Q: The target is a putative prophage transcriptional regulator from Pseudomonadota.

Target sequence: MQKSTGMRLKEERERLKLSQEAFGNIGGVKKLAQHKYEKDERAPDSNYLAALSLAGVDILYVLTGRRSPPPGEVFAESEEEKKLLENYRAIDSAARLNIQAVGDAFAKSQSALKVCKKIG

Starting antibody Fv: VH: QVQLVQSGAEVKKPGASVKVSCKASGYNFLKGMINWMRQAPGQGLEWMGWILPVSGYTTYADKFQGRVTFTLDTSISTAYMELSRLRSDDTAVYYCARRPFTRPTLLAYWGQGTLVTVSS VL: DVVMTQSPLSLPVTLGQPASISCRSSQSLLDRLGNIDLHWYLQKPGQSPQLLIYLASNRASGVPDRFSGSGSGTDFTLKISRVEAEDVGVYYCMQDVQYPLTFGQGTKLEIK

A: However plausible, the structures and binding effects described here are computed, not measured.

Q: In the first trial, how would VH M33R (numbering sequentially along each chain) change engagement with the target?

A: It is predicted to strengthen engagement, and the variant becomes the incumbent, the best design so far. In CDR-H1, methionine only rests against target L18. Arginine keeps that contact and hydrogen-bonds to the backbone of target L16 and K17, whose carbonyls probably suit its donor groups. VH R103 also gains a salt bridge to target E12.

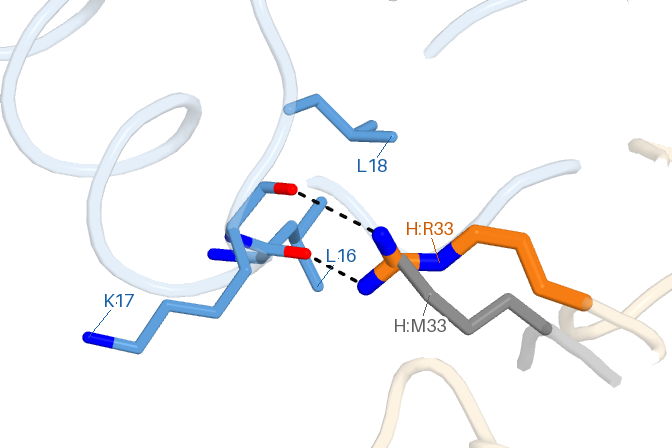
VH M33R beside target L16, K17 and L18, with the old side chain gray, the new one orange and target residues blue. The close-ups each come from a single predicted structure, whose polar contacts are dashed; the text counts only contacts that most of the models share.

Q: Is VH F101L with VL Y99F likely to strengthen binding?

A: No, the pair is predicted to weaken it and is dropped. In CDR-H3, leucine loses phenylalanine's packing against target L16 and its backbone hydrogen bond to R15. In CDR-L3, removing tyrosine's hydroxyl removes a bond to the target K17 backbone. The pose shifts, and either mutation could be responsible.

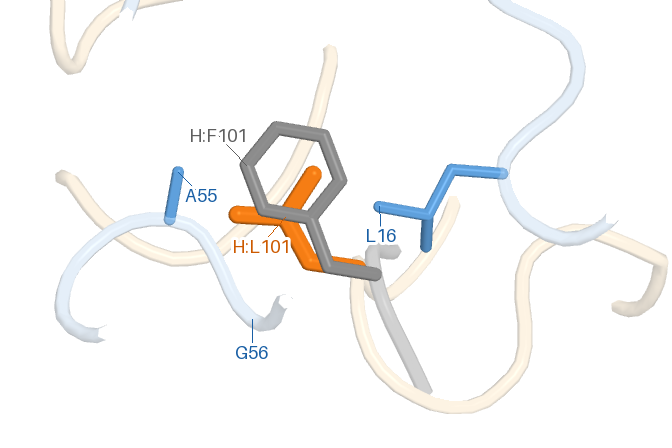
VH F101L beside target L16, A55 and G56.

Q: Do VH R33K, L52F and R103K together do anything to binding?

A: Yes, they greatly weaken predicted binding, so the incumbent stays. The variant cannot be placed reliably, leaving its contacts unknown. Lysine may fail to reproduce the arginines' bonding, or phenylalanine may crowd target I26, where the CDR-H2 leucine sits.

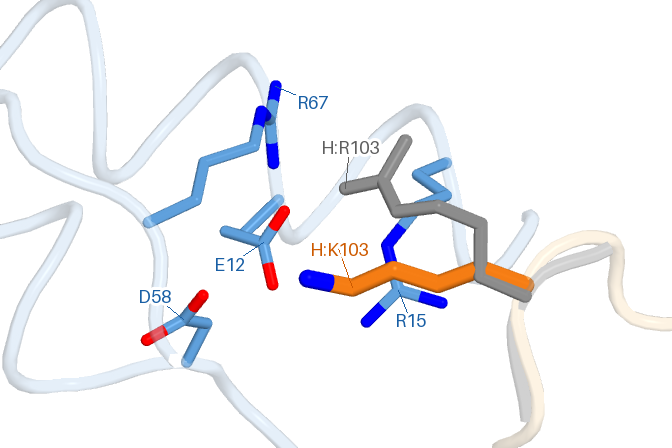
VH R103K laid onto the incumbent's pose, near target E12, R15, D58 and R67.

Q: How would VH S55T with VH F101M change engagement?

A: Modelled engagement is about unchanged, and neither is kept. Threonine in CDR-H2 trades a hydrogen bond to target N25 for packing against N25 and I26. Methionine touches target L16, A55 and G56, but the backbone bond to R15 goes, as does the bridge from VH R103 to target E12. Gains and losses may cancel.

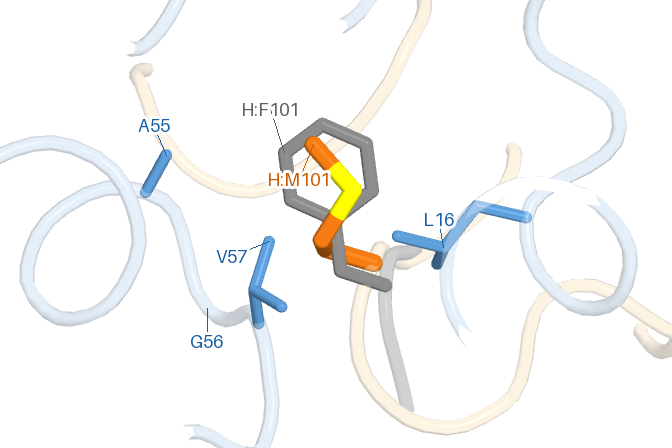
VH F101M near target L16, A55, G56 and V57, with the earlier binder laid onto the new pose.

Q: Is VH Y57L with VL R32N and D37Y likely to strengthen binding?

A: No, predicted binding is far weaker, and the incumbent stands. The CDR-L1 mutations remove salt bridges to target E14 and K17, and the bridge from VL D31 to K17 also disappears. In CDR-H2, leucine leaves target E21 and A22 for I26 while still touching N25. Lost charge pairing is a plausible cause, though it isn't isolated.

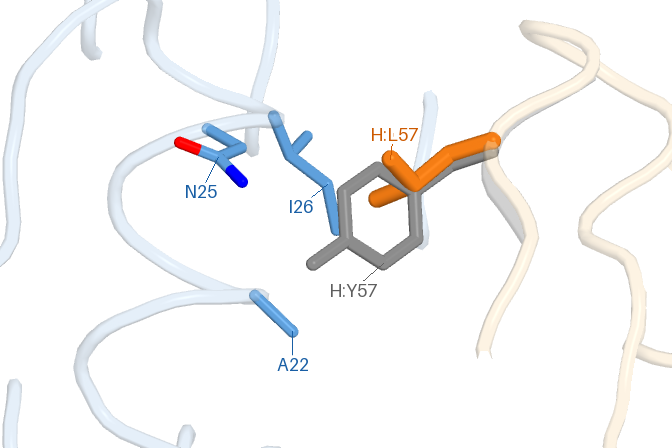
VH Y57L near target A22, N25 and I26, with the earlier binder laid onto the new pose.

Q: Do VH L30T and Y57D affect binding at all?

A: Yes, they strengthen it in the prediction, and both join the incumbent. Aspartate gives up tyrosine's contact with target E21 and A22 but hydrogen-bonds to N25, whose amide suits a carboxylate. Threonine in CDR-H1 only grazes target A55, where leucine has no steady contact, while neighbouring VH K31 settles against A55. Either mutation could supply the gain.

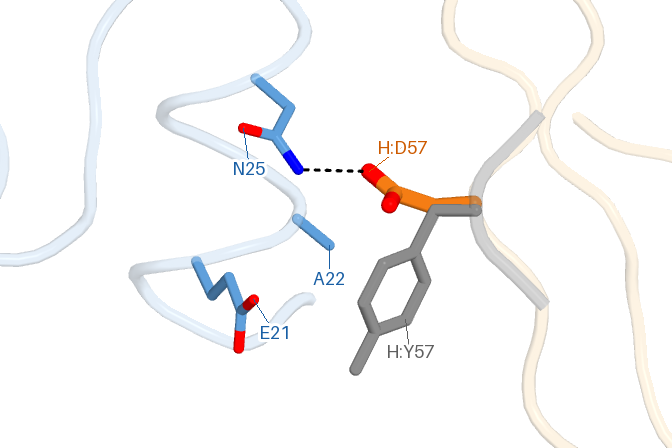
VH Y57D near target E21, A22 and N25, with the earlier binder laid onto the new pose.

Q: How would VH D57W change engagement?

A: It is expected to weaken engagement greatly and is discarded. No dependable pose emerges, but tryptophan cannot accept a hydrogen bond from target N25 as aspartate can. It may also be too bulky, although tyrosine fits here.

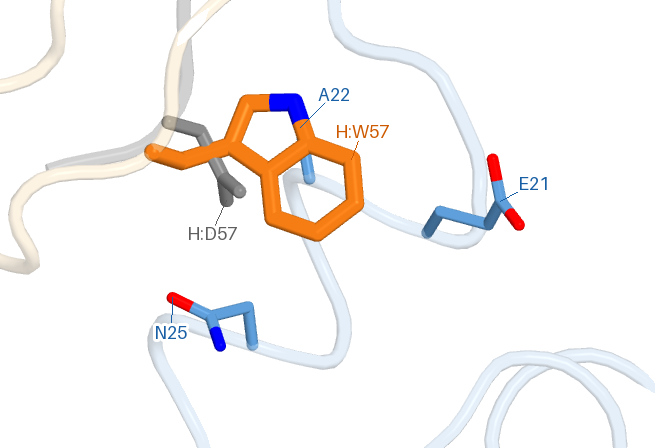
VH D57W beside target E21, A22 and N25.

Q: Is VH F101L alone likely to strengthen binding?

A: No, predicted binding falls sharply, so phenylalanine stays. In this incumbent it lies across target L16, L18, I26, A55, G56 and V57. Leucine merely brushes target L16, L18 and A55 and loses the backbone bond to R15. Being hydrophobic is apparently not enough for this patch.

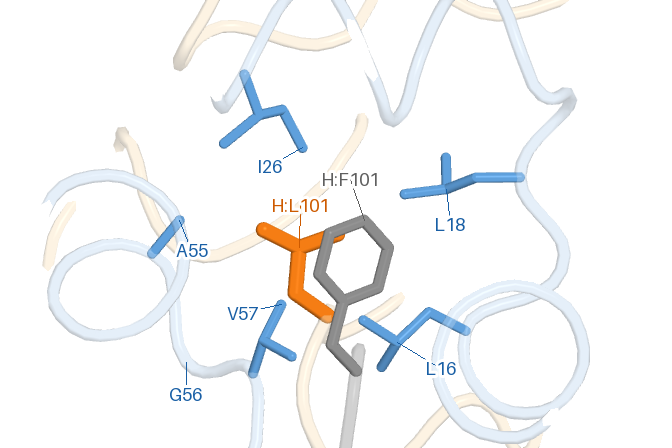
VH F101L among target L16, L18, I26, A55, G56 and V57.

Q: Does VH F101M with VL R32S and Y99D do anything to binding?

A: Yes, it strengthens predicted binding, and all three are carried forward. Methionine covers less than phenylalanine but retains target L16, A55, G56 and the backbone bond to R15, perhaps reaching where branched leucine cannot. Serine replaces a salt bridge to target E14 with a hydrogen bond. Aspartate loses tyrosine's bond to target K17 and finds no steady partner. Although VH R103 gains packing against target D58, the contacts don't clearly explain the improvement.

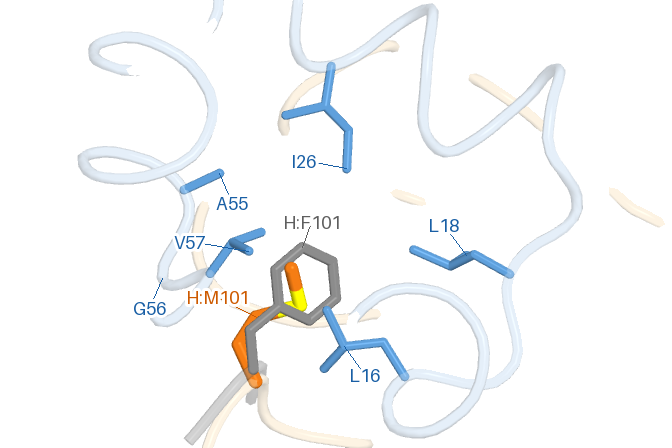
VH F101M among target L16, L18, I26, A55, G56 and V57.

Q: How would VH S55P and T102R with VL D31L change engagement?

A: Computed engagement is much weaker, and the incumbent holds. With no trustworthy pose, the reasons are inferences. Leucine cannot keep aspartate's salt bridge to target K17, arginine may disturb threonine's backbone bond to target R15, and proline may distort CDR-H2 near target N25.

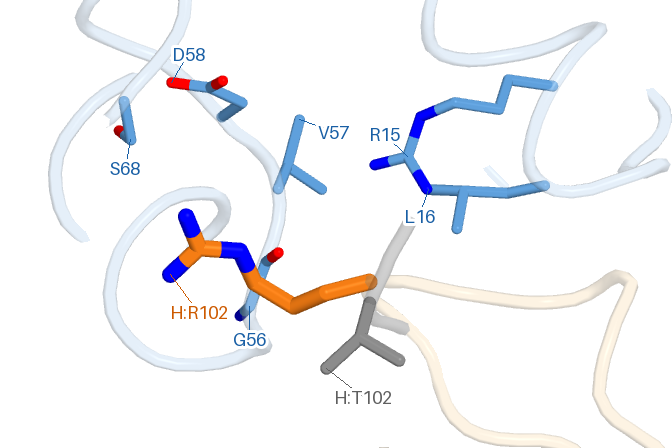
VH T102R laid onto the incumbent's pose, near target R15, L16, G56 and D58.

Q: Are VH R33W and R103E with VL S32L likely to strengthen binding?

A: No, they are predicted to weaken it severely, and none is kept. The variant's placement is uncertain, but the incumbent's bonds from VH R33 to the target backbone and from VL S32 to target E14 are presumably lost. Glutamate also puts negative charge where VH R103 pairs with target E12 and D58.

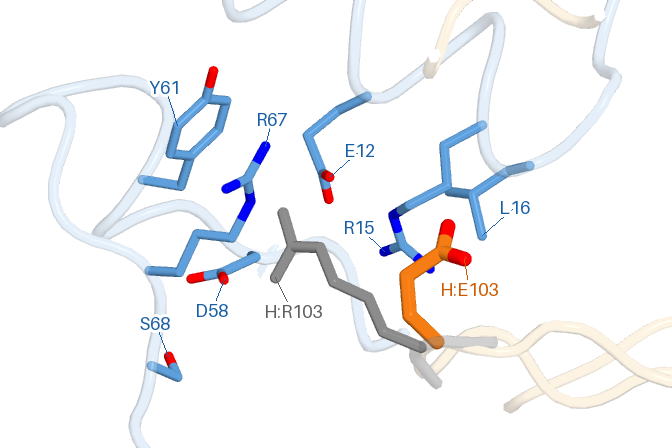
VH R103E laid onto the incumbent's pose, near target E12, R15, D58 and R67.

Q: Does VH R103N alone do anything to binding?

A: Yes, it greatly weakens modelled binding, so arginine stays. This CDR-H3 arginine bridges target E12 and D58 and lies against R15 and R67 despite their like charge. Asparagine makes no lasting contact, and the pose moves, suggesting that reach and positive charge matter here.

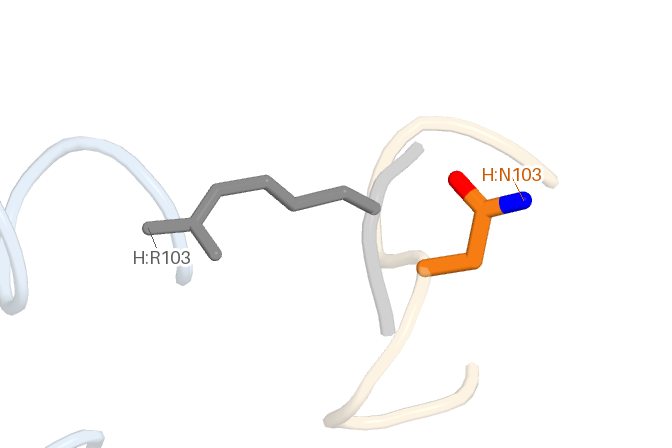
VH R103N with the earlier binder laid onto the new pose and no target residue close enough to draw.

Q: How would VL D96L change engagement?

A: It weakens predicted engagement and is dropped. The CDR-L3 aspartate sits against target K17 and makes a backbone hydrogen bond with it, whereas leucine hardly reaches it. The binder shifts, and VH M101 loses its bond to target R15. An acidic residue probably suits the lysine's surroundings better.

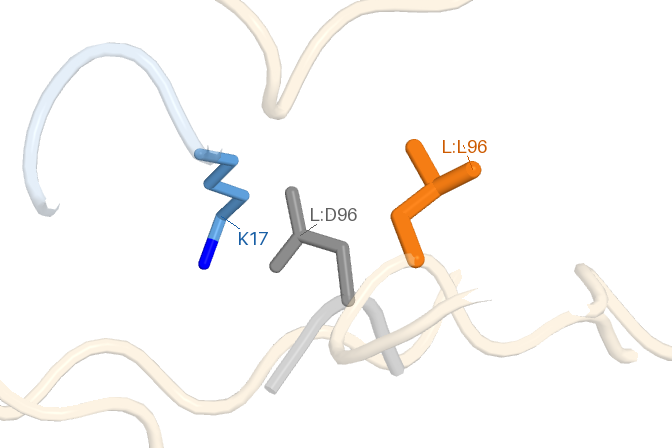
VL D96L beside target K17.

Q: Are VH L52D and P100V likely to strengthen binding?

A: No, binding is expected to be far weaker, and the incumbent remains. No pose is convincing. Aspartate would put a charge where leucine meets hydrophobic target I26, while replacing proline, which only skims target L16, might loosen CDR-H3.

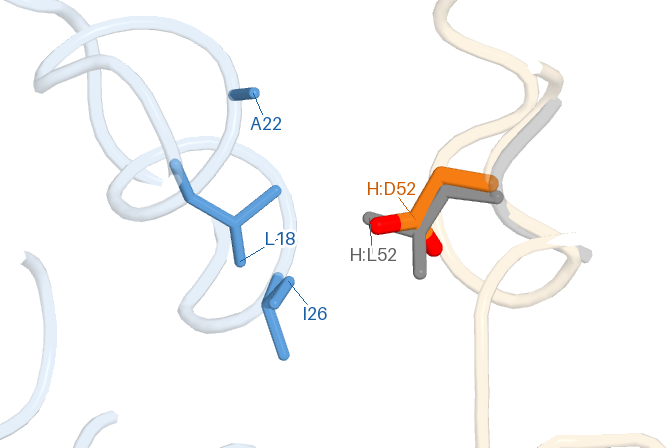
VH L52D laid onto the incumbent's pose, near target L18, A22 and I26.

Q: Does VL L33Q do anything to binding at all?

A: Not really, it is predicted to be about neutral and isn't adopted. The CDR-L1 leucine rests on target E11 and R15. Glutamine keeps the R15 contact and hydrogen-bonds to the E11 backbone, but VL D96 loses its hold on target K17, possibly offsetting that gain.

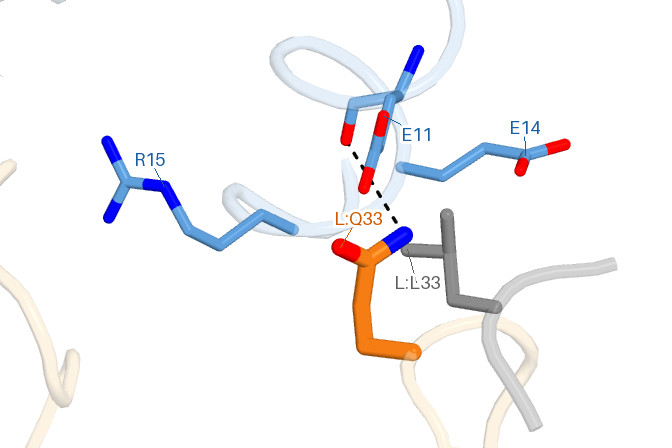
VL L33Q beside target E11, E14 and R15.

Q: Which design is best overall?

A: The incumbent carrying VH L30T, M33R, Y57D and F101M with VL R32S and Y99D. Its predicted binding is far better than the starting design's, and its interface is modelled with confidence.

Final sequence: VH: QVQLVQSGAEVKKPGASVKVSCKASGYNFTKGRINWMRQAPGQGLEWMGWILPVSGDTTYADKFQGRVTFTLDTSISTAYMELSRLRSDDTAVYYCARRPMTRPTLLAYWGQGTLVTVSS VL: DVVMTQSPLSLPVTLGQPASISCRSSQSLLDSLGNIDLHWYLQKPGQSPQLLIYLASNRASGVPDRFSGSGSGTDFTLKISRVEAEDVGVYYCMQDVQDPLTFGQGTKLEIK

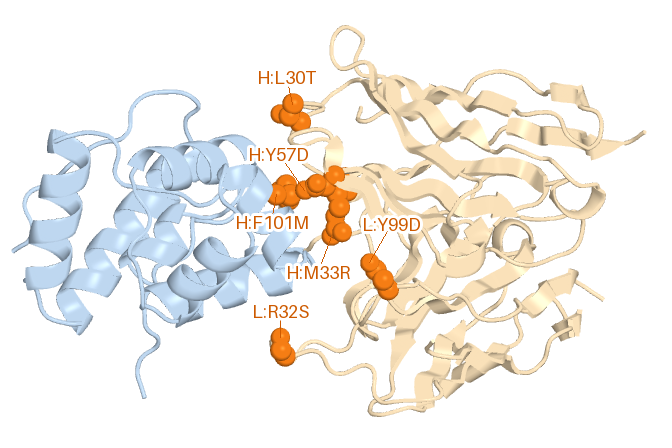
The final complex, with the target pale blue, the binder pale orange and the mutated side chains as orange spheres.

Q: What does this target want from a binder?

A: The predictions favor arginine at VH 33, bonding to the backbone of target L16 and K17, and at VH 103, bridging target E12 and D58. They favor methionine or phenylalanine over leucine at VH 101, against target L16, A55 and G56, and aspartate at VL 96 beside target K17.

With support mainly from combined mutations, they also favor aspartates at VL 31 and 37 around target K17, a small hydrogen-bond acceptor at VH 57 facing target N25, and leucine at VH 52 against target I26. Serine serves at VL 32 near target E14, and VL 33 tolerates glutamine. The predictions argue against tryptophan at VH 57, a short neutral or acidic residue at VH 103, and hydrophobic replacements for the aspartates around target K17.